User: My target is the UPF0235 protein AMJ59_06245 from Gammaproteobacteria bacterium SG8_31.

Target sequence: MTGGGPCRWRGEALVCELRVQPRGGRDQFSGRIGNRVKVRIGCAPVDGAANDALMRFLADSFGVTRAHIRLVAGHKGRNKTVEIISPRKIPAEIRDCVDN

My starting design, a 67-residue minibinder: NIIKKLFNISLNIYLFLQDIFDRIETKLYKEGSEESEKMFEIVSEIGDKILDKMGDINTFLKRKLDQ

Predicted complex (target, then binder):
């Protein structure tokens, strides 16, 4: 187990602590706040829509299918913990958030 | 349609409040003092609760529109 940033490896999975902002506009990683990666998701702020949109964005960003992404915590609220199994790439925007 | 108008108002209130809390939280995070870290957690917790309620309202109104 390694310490450090908001995204940490656990075996083959990358476990990421996220702060999610449902907004109009495009999906994007938008920096850090606290010990979390801030993520803007282009969706209406209604229950369920942000989680679905987030999973699609993460799958595309890490080069995996949705089956490789699990919402571990934070099904409701802005703070979410996700597990990305065997990511094929790490988005350039968050490389400094991943433990070394 | 009155429900559609209420939904759009509720969405706009949510986005406005989210922006306000984001700005305050970001400022407190950047200050970095022990006092500002405590305040960040308090403001963040309040923001989470308020936005959770607004999200429930948005979901309720959306379901009324879709019925």

What site does it occupy?

Reply: The site spans strands and loops of the target. It offers positive charges at Arg19, Arg23, Lys38, Lys76 and Arg78, and nonpolar surfaces at Ile33, Pro45 and Val46. The binder lies across it with two helices. Every structure and outcome here comes from computational prediction, with nothing measured in a lab.

User: Compare each mutant with the incumbent, the best design so far. What does Glu25Tyr do to the binder?

Reply: It is expected to hurt. Glu25, on helix 1, forms salt bridges with the target's Arg19 and Arg78, which a neutral tyrosine cannot do. Lost charge pairing is a likely cause, though the mutant cannot be placed reliably on the target.

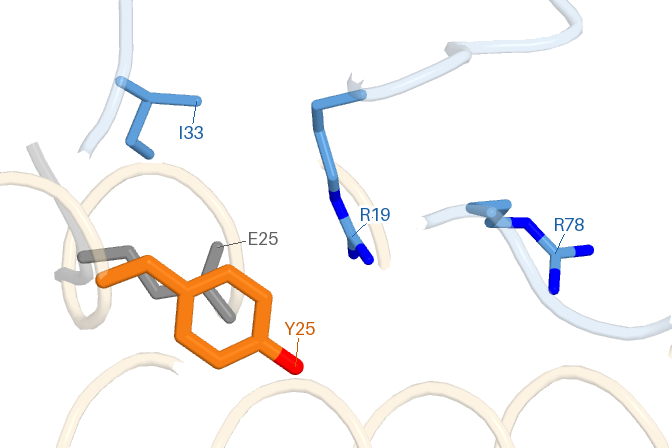
Glu25Tyr near target Arg19, Ile33 and Arg78, with the old side chain gray, the new one orange and target residues blue. Dashes in these pictures mark polar contacts in a single prediction; the text goes by what most predictions agree on, which may be fewer bonds.

User: What about Leu11Lys?

Reply: This is also expected to hurt. Leu11, on helix 1, rests against the target's Pro45. The mutant's position is uncertain, but a charged side chain is probably a poor partner for that nonpolar ring.

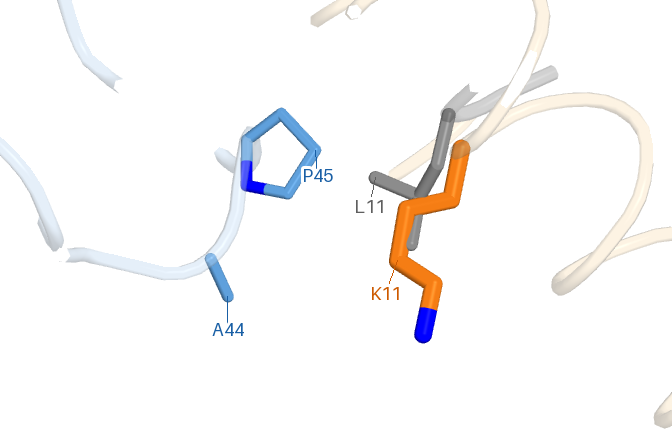
Leu11Lys with target Ala44 and Pro45.

User: And Asp22Ala?

Reply: Alanine here is expected to hurt, so the starting design stays. From helix 1, Asp22 hydrogen-bonds to the target's Gln21 and pairs with its Lys38. A methyl group can do neither, which may explain the result, although no dependable arrangement of the complex emerges.

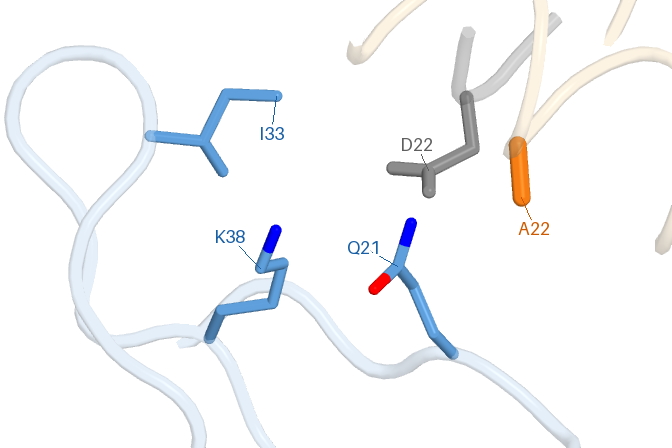
Asp22Ala with target Gln21, Ile33 and Lys38.

User: How does Gln18Tyr fare?

Reply: It is expected to help greatly, and this mutant becomes the incumbent. Gln18, on helix 1, lies against the target's Gln21 and hydrogen-bonds to the backbone of its Pro22. Tyrosine bonds to the backbone of target Val20 instead, and contacts Val20, Gln21, Pro22 and Arg78.

The binder's Tyr14 and Leu15 now reach target Pro22, and its Asp48 bonds to target Asn79, while its Asp52, Asn58 and Thr59 lose polar links. The broad ring plausibly seats helix 1 more snugly, outweighing those losses.

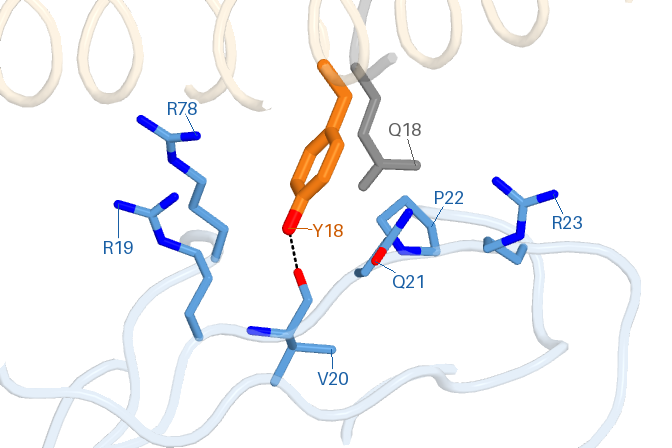
Gln18Tyr with target Val20, Gln21, Pro22 and Arg78.

User: What happens with Lys53Ile + Thr59Asn?

Reply: The pair is expected to help, and both are carried forward. On helix 2, position 53 has no lasting target contact with either side chain, and position 59 only grazes the target's Val46 and Asp47 before and after. The binder's Tyr14 and Tyr18 lose packing against target Pro22 and Val20, respectively. These contacts do not explain the gain.

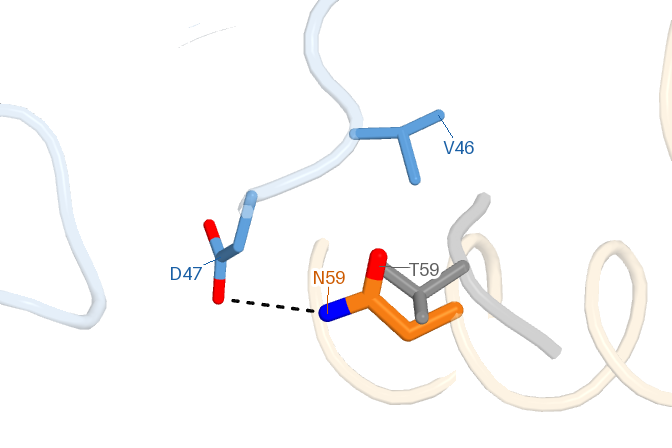
Thr59Asn with target Val46 and Asp47.

User: And Tyr14Leu + Tyr29Asp?

Reply: Together they are expected to hurt badly. In the incumbent, these helix 1 tyrosines cover separate patches of the target: Tyr14 meets Pro45, and Tyr29 meets Ile33 and Gly34. The mutant has no trustworthy placement, and this pair alone cannot show which mutation is responsible.

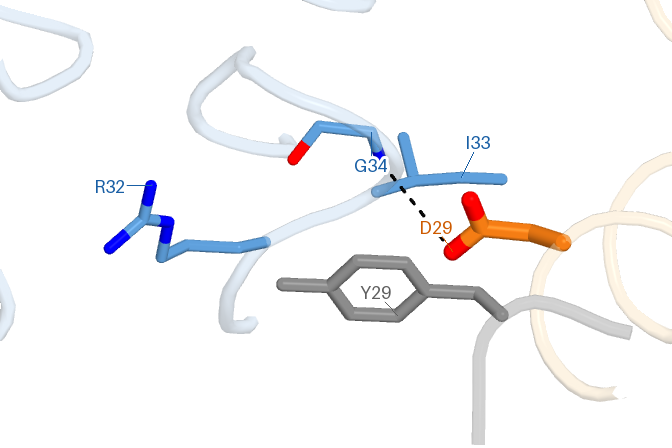
Tyr29Asp with target Arg32, Ile33 and Gly34.

User: What does Leu51Gln do?

Reply: It is expected to hurt. Both side chains lean from helix 2 onto the target's Arg78, and the mutant even adds contacts from binder Asp48 to target Arg19 and from binder Asp56 to target Lys76. The cause is unclear, though leucine may better suit the hydrocarbon stretch of Arg78.

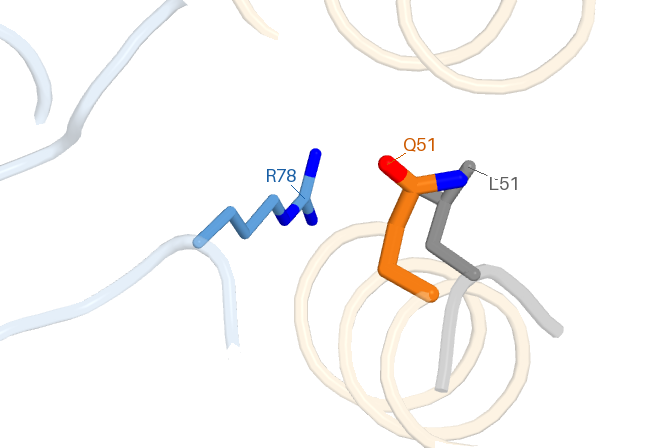
Leu51Gln with target Arg78.

User: How about Phe40Thr + Asp56Asn?

Reply: This combination is expected to hurt a great deal. On helix 2, Phe40 covers the target's Ile33 and Gly34, while Asp56 pairs with its Lys76. Neither replacement keeps a stable contact. The binder's Asp48 also loses its bond to target Asn79, although its Asp22 gains a salt bridge to target Arg19. Losing the ring, the charge or both could account for the drop.

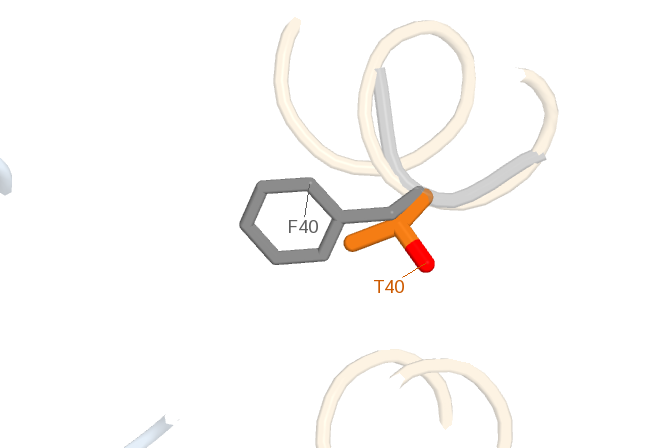
Phe40Thr, with the old binder superimposed on the new pose.

User: What about Leu11Arg?

Reply: Arginine is expected to hurt severely. Leucine's contact with the target's Pro45 disappears, and Arg11 finds no steady partner. The binder's Phe7 and Asp52 also come away from target Val46 and Lys76, though its Tyr14 picks up Val46. Alongside the lysine result, this suggests that long, positive side chains fit poorly beside this nonpolar loop.

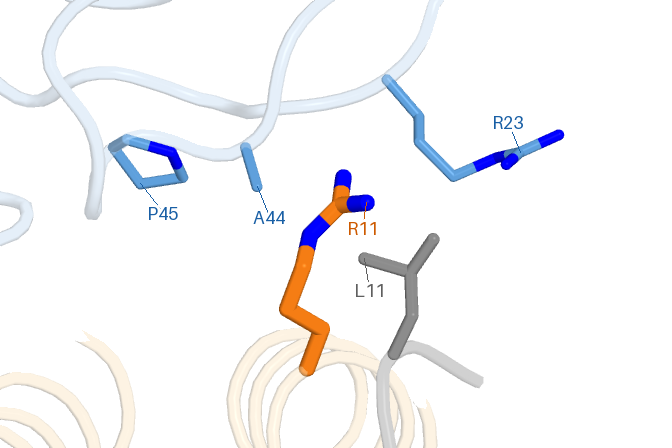
Leu11Arg with target Arg23, Ala44 and Pro45.

User: And Tyr29Asp by itself?

Reply: Alone it is expected to help, and it joins the incumbent. Tyrosine's packing against the target's Ile33 and Gly34 gives way to a hydrogen bond with the Gly34 backbone, which a short carboxylate seems well suited to accept. That points to Tyr14Leu, alone or through the combination, as the trouble in the earlier pair.

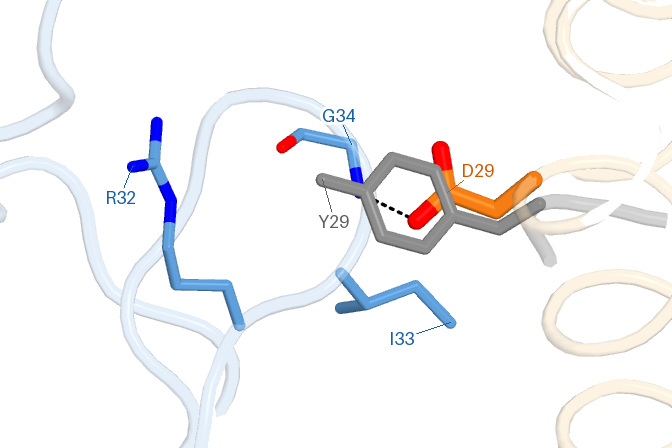
Tyr29Asp with target Arg32, Ile33 and Gly34.

User: What does Tyr14His do?

Reply: It is expected to make little difference, so the incumbent stands. Histidine only brushes the target's Pro45, where tyrosine sits firmly. The binder's Tyr18 trades its bond to target Val20 for a backbone bond to Gln21, and its Asp22 settles against that glutamine, perhaps compensating.

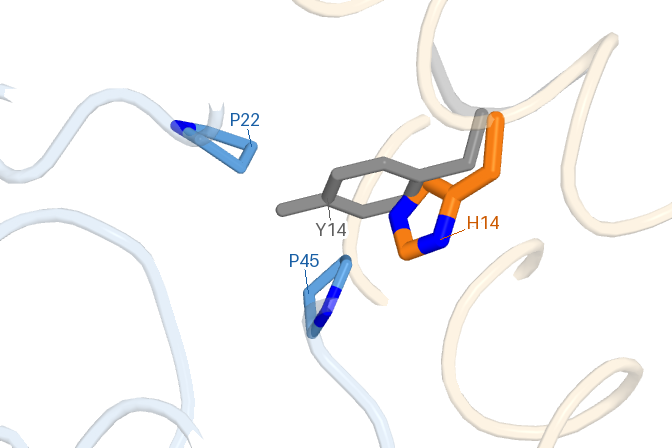
Tyr14His with target Pro22 and Pro45.

User: And Asn58Thr?

Reply: No real change is expected, and it is not kept. In the incumbent, Asn58 on helix 2 has no persistent partner, and threonine merely skims the target's Val46. The binder's Asn59 loses contact with target Asp47 at no apparent cost.

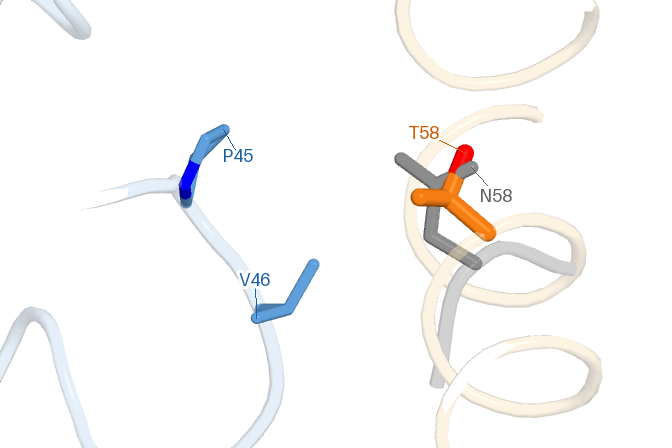
Asn58Thr with target Pro45 and Val46.

User: How does Glu34Lys fare?

Reply: It is expected to be neutral, leaving the incumbent in place. Neither side chain at this helix 2 position engages the target steadily, which probably explains why reversing the charge matters so little.

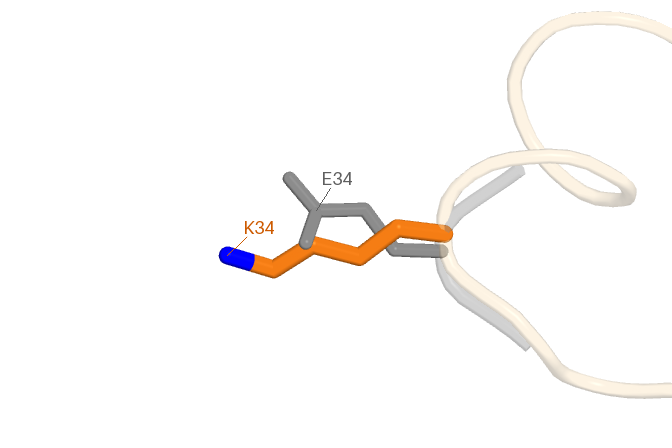
Glu34Lys on the binder.

User: What about Tyr14Met?

Reply: It is expected neither to help nor to hurt, so tyrosine stays. Methionine preserves the packing against the target's Pro45, and the binder's Asp52 regains a salt bridge with target Lys76. An aromatic ring seems unnecessary here, although the leucine-containing pair warns that nonpolar character may not be enough.

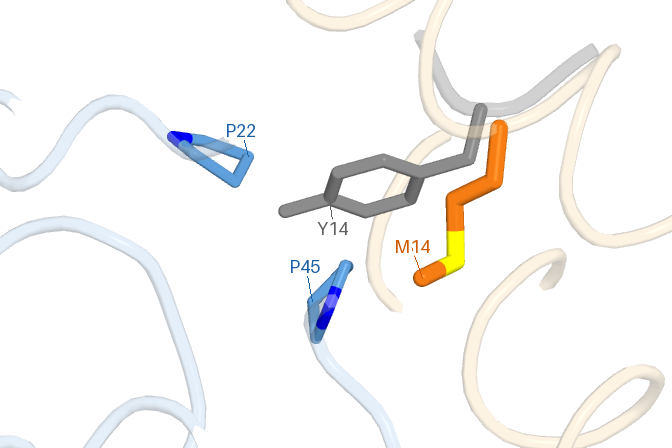
Tyr14Met with target Pro22 and Pro45.

User: What happens with Tyr14His + Glu34Lys + Asp48Asn + Arg63Lys?

Reply: The set is expected to help, and all four enter the incumbent. On helix 2, Asp48 has a salt bridge to the target's Arg78 and a hydrogen bond to its Asn79, whereas Asn48 simply hydrogen-bonds to Arg78. Binder positions 34 and 63 still lack steady contacts. His14 sits only lightly against target Pro45, which the binder's Tyr18 now reaches as its hydrogen bonding shifts from target Val20 to Gln21.

Tyr14His and Glu34Lys are each neutral alone, so the gain may come from the other two mutations or from the combination.

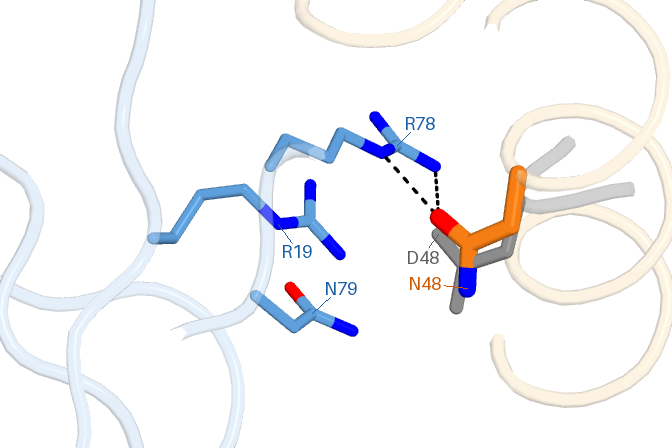
Asp48Asn with target Arg19, Arg78 and Asn79.

User: And Asp19Ser?

Reply: Little effect is expected, and it is not adopted. The binder's Asp19, on helix 1, forms a salt bridge with target Arg23, while serine just grazes target Gln21. New packing of binder Leu15 against Arg23 and of binder Asp29 against target Ile33 may offset the loss.

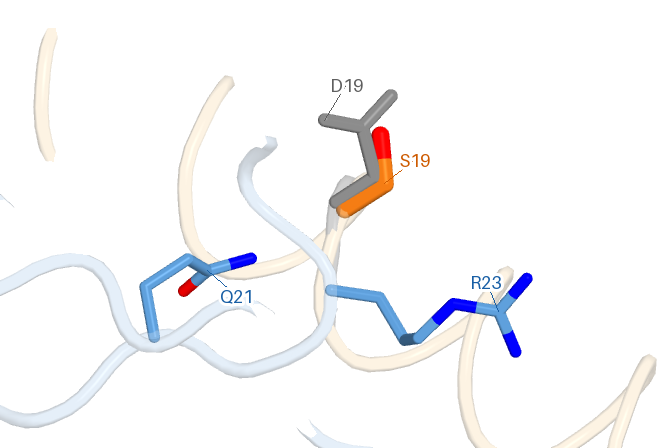
Asp19Ser with target Gln21 and Arg23.

User: How about Gly47Gln + Lys62Phe?

Reply: These helix 2 mutations are expected to hurt substantially. Glycine hardly meets the target's Arg78; glutamine hydrogen-bonds to it, but the binder's Ser44 loses its backbone bond to that arginine. Phe62 lies against target Val46 and Asp47 without lysine's salt bridge to the latter, and binder Tyr18 leaves target Pro45. Added bulk may disturb the fit, but neither mutation can be singled out.

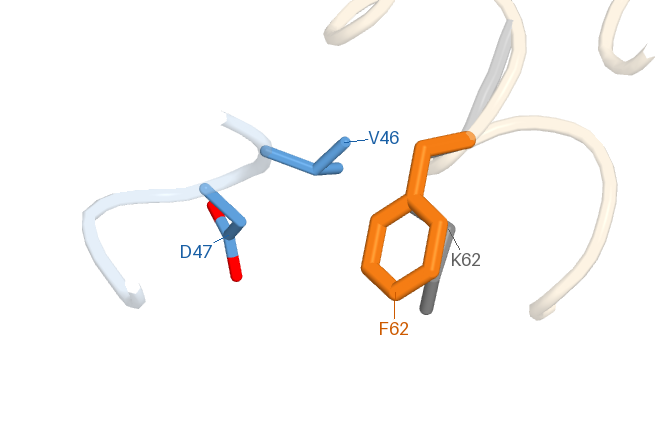
Lys62Phe with target Val46 and Asp47.

User: What does Tyr18Asp do?

Reply: It is expected to leave things about level, so Tyr18 remains. Tyrosine touches the target's Gln21, Pro22, Pro45 and Arg78. Aspartate keeps only Pro22 but adds a salt bridge to target Arg23. The binder's Asp22 and Asn58 gain hydrogen bonds, while its Lys62 loses the salt bridge to target Asp47. Polar contacts apparently can substitute for the ring's packing in this design.

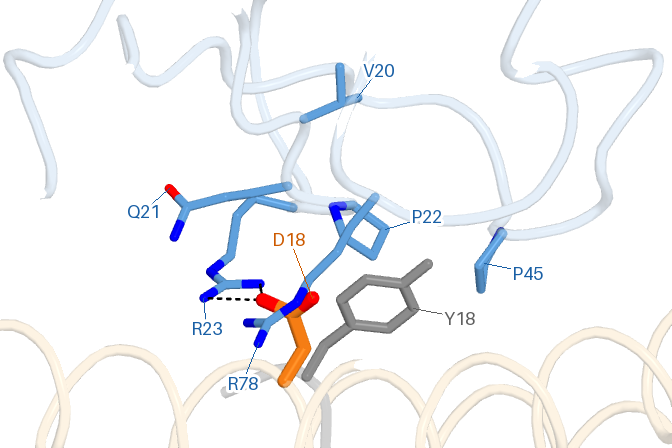
Tyr18Asp with target Gln21, Pro22, Arg23, Pro45 and Arg78.

User: And Tyr18Phe + Lys62Asn?

Reply: This mutant is expected to hurt. Phenylalanine retains tyrosine's contacts, while Asn62 stays against the target's Val46 but cannot form a salt bridge with its Asp47. That casts suspicion on position 62, yet the same bridge vanishes harmlessly with Tyr18Asp, so the contacts do not settle the cause.

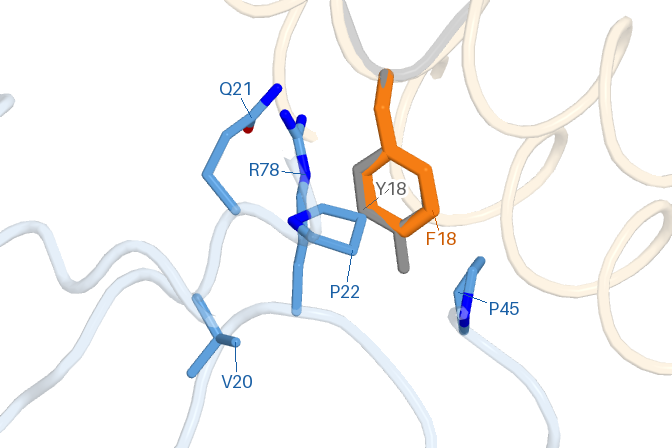
Tyr18Phe with target Gln21, Pro22, Pro45 and Arg78.

User: Which design comes out best overall?

Reply: The one carrying Tyr14His + Gln18Tyr + Tyr29Asp + Glu34Lys + Asp48Asn + Lys53Ile + Thr59Asn + Arg63Lys. It is predicted to be far better than the start, with a confidently modelled interface.

Its sequence: NIIKKLFNISLNIHLFLYDIFDRIETKLDKEGSKESEKMFEIVSEIGNKILDIMGDINNFLKKKLDQ

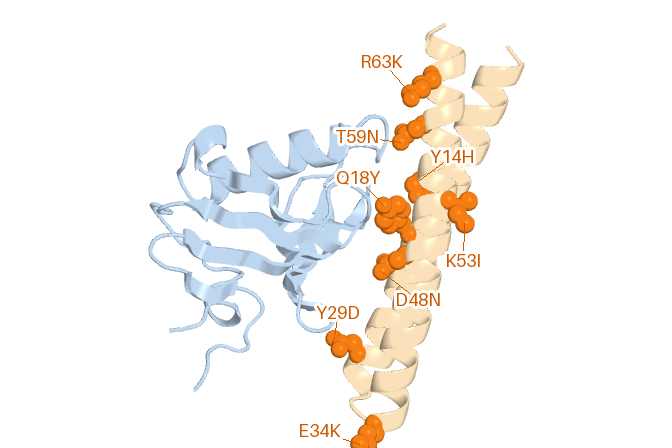
The whole final complex, with the target pale blue, the binder pale orange and side chains that differ from the start as orange spheres.

User: What does this target want from a binder?

Reply: On helix 1, the predictions favor acidic side chains at 22 and 25, facing the target's Lys38, Arg19 and Arg78, and aspartate at 29 for the backbone of its Gly34. They favor leucine at 11, beside target Ala44 and Pro45. At 18, tyrosine is much preferred to glutamine, although aspartate does about as well as tyrosine in the final design.

On helix 2, they favor leucine at 51 against target Arg78, which the binder's Ser44 and Asn48 also hydrogen-bond to. Evidence from paired mutations supports keeping Phe40 over target Ile33, a small Gly47 beside target Arg78, Asp56 opposite target Lys76, and Lys62 by target Val46 and Asp47.

Binder positions 19, 34 and 58 tolerate the replacements tried, and 14 accepts histidine or methionine, with leucine suspect. The predictions argue against a positive charge at 11, glutamine at 51, and removing the acids at 22 or 25.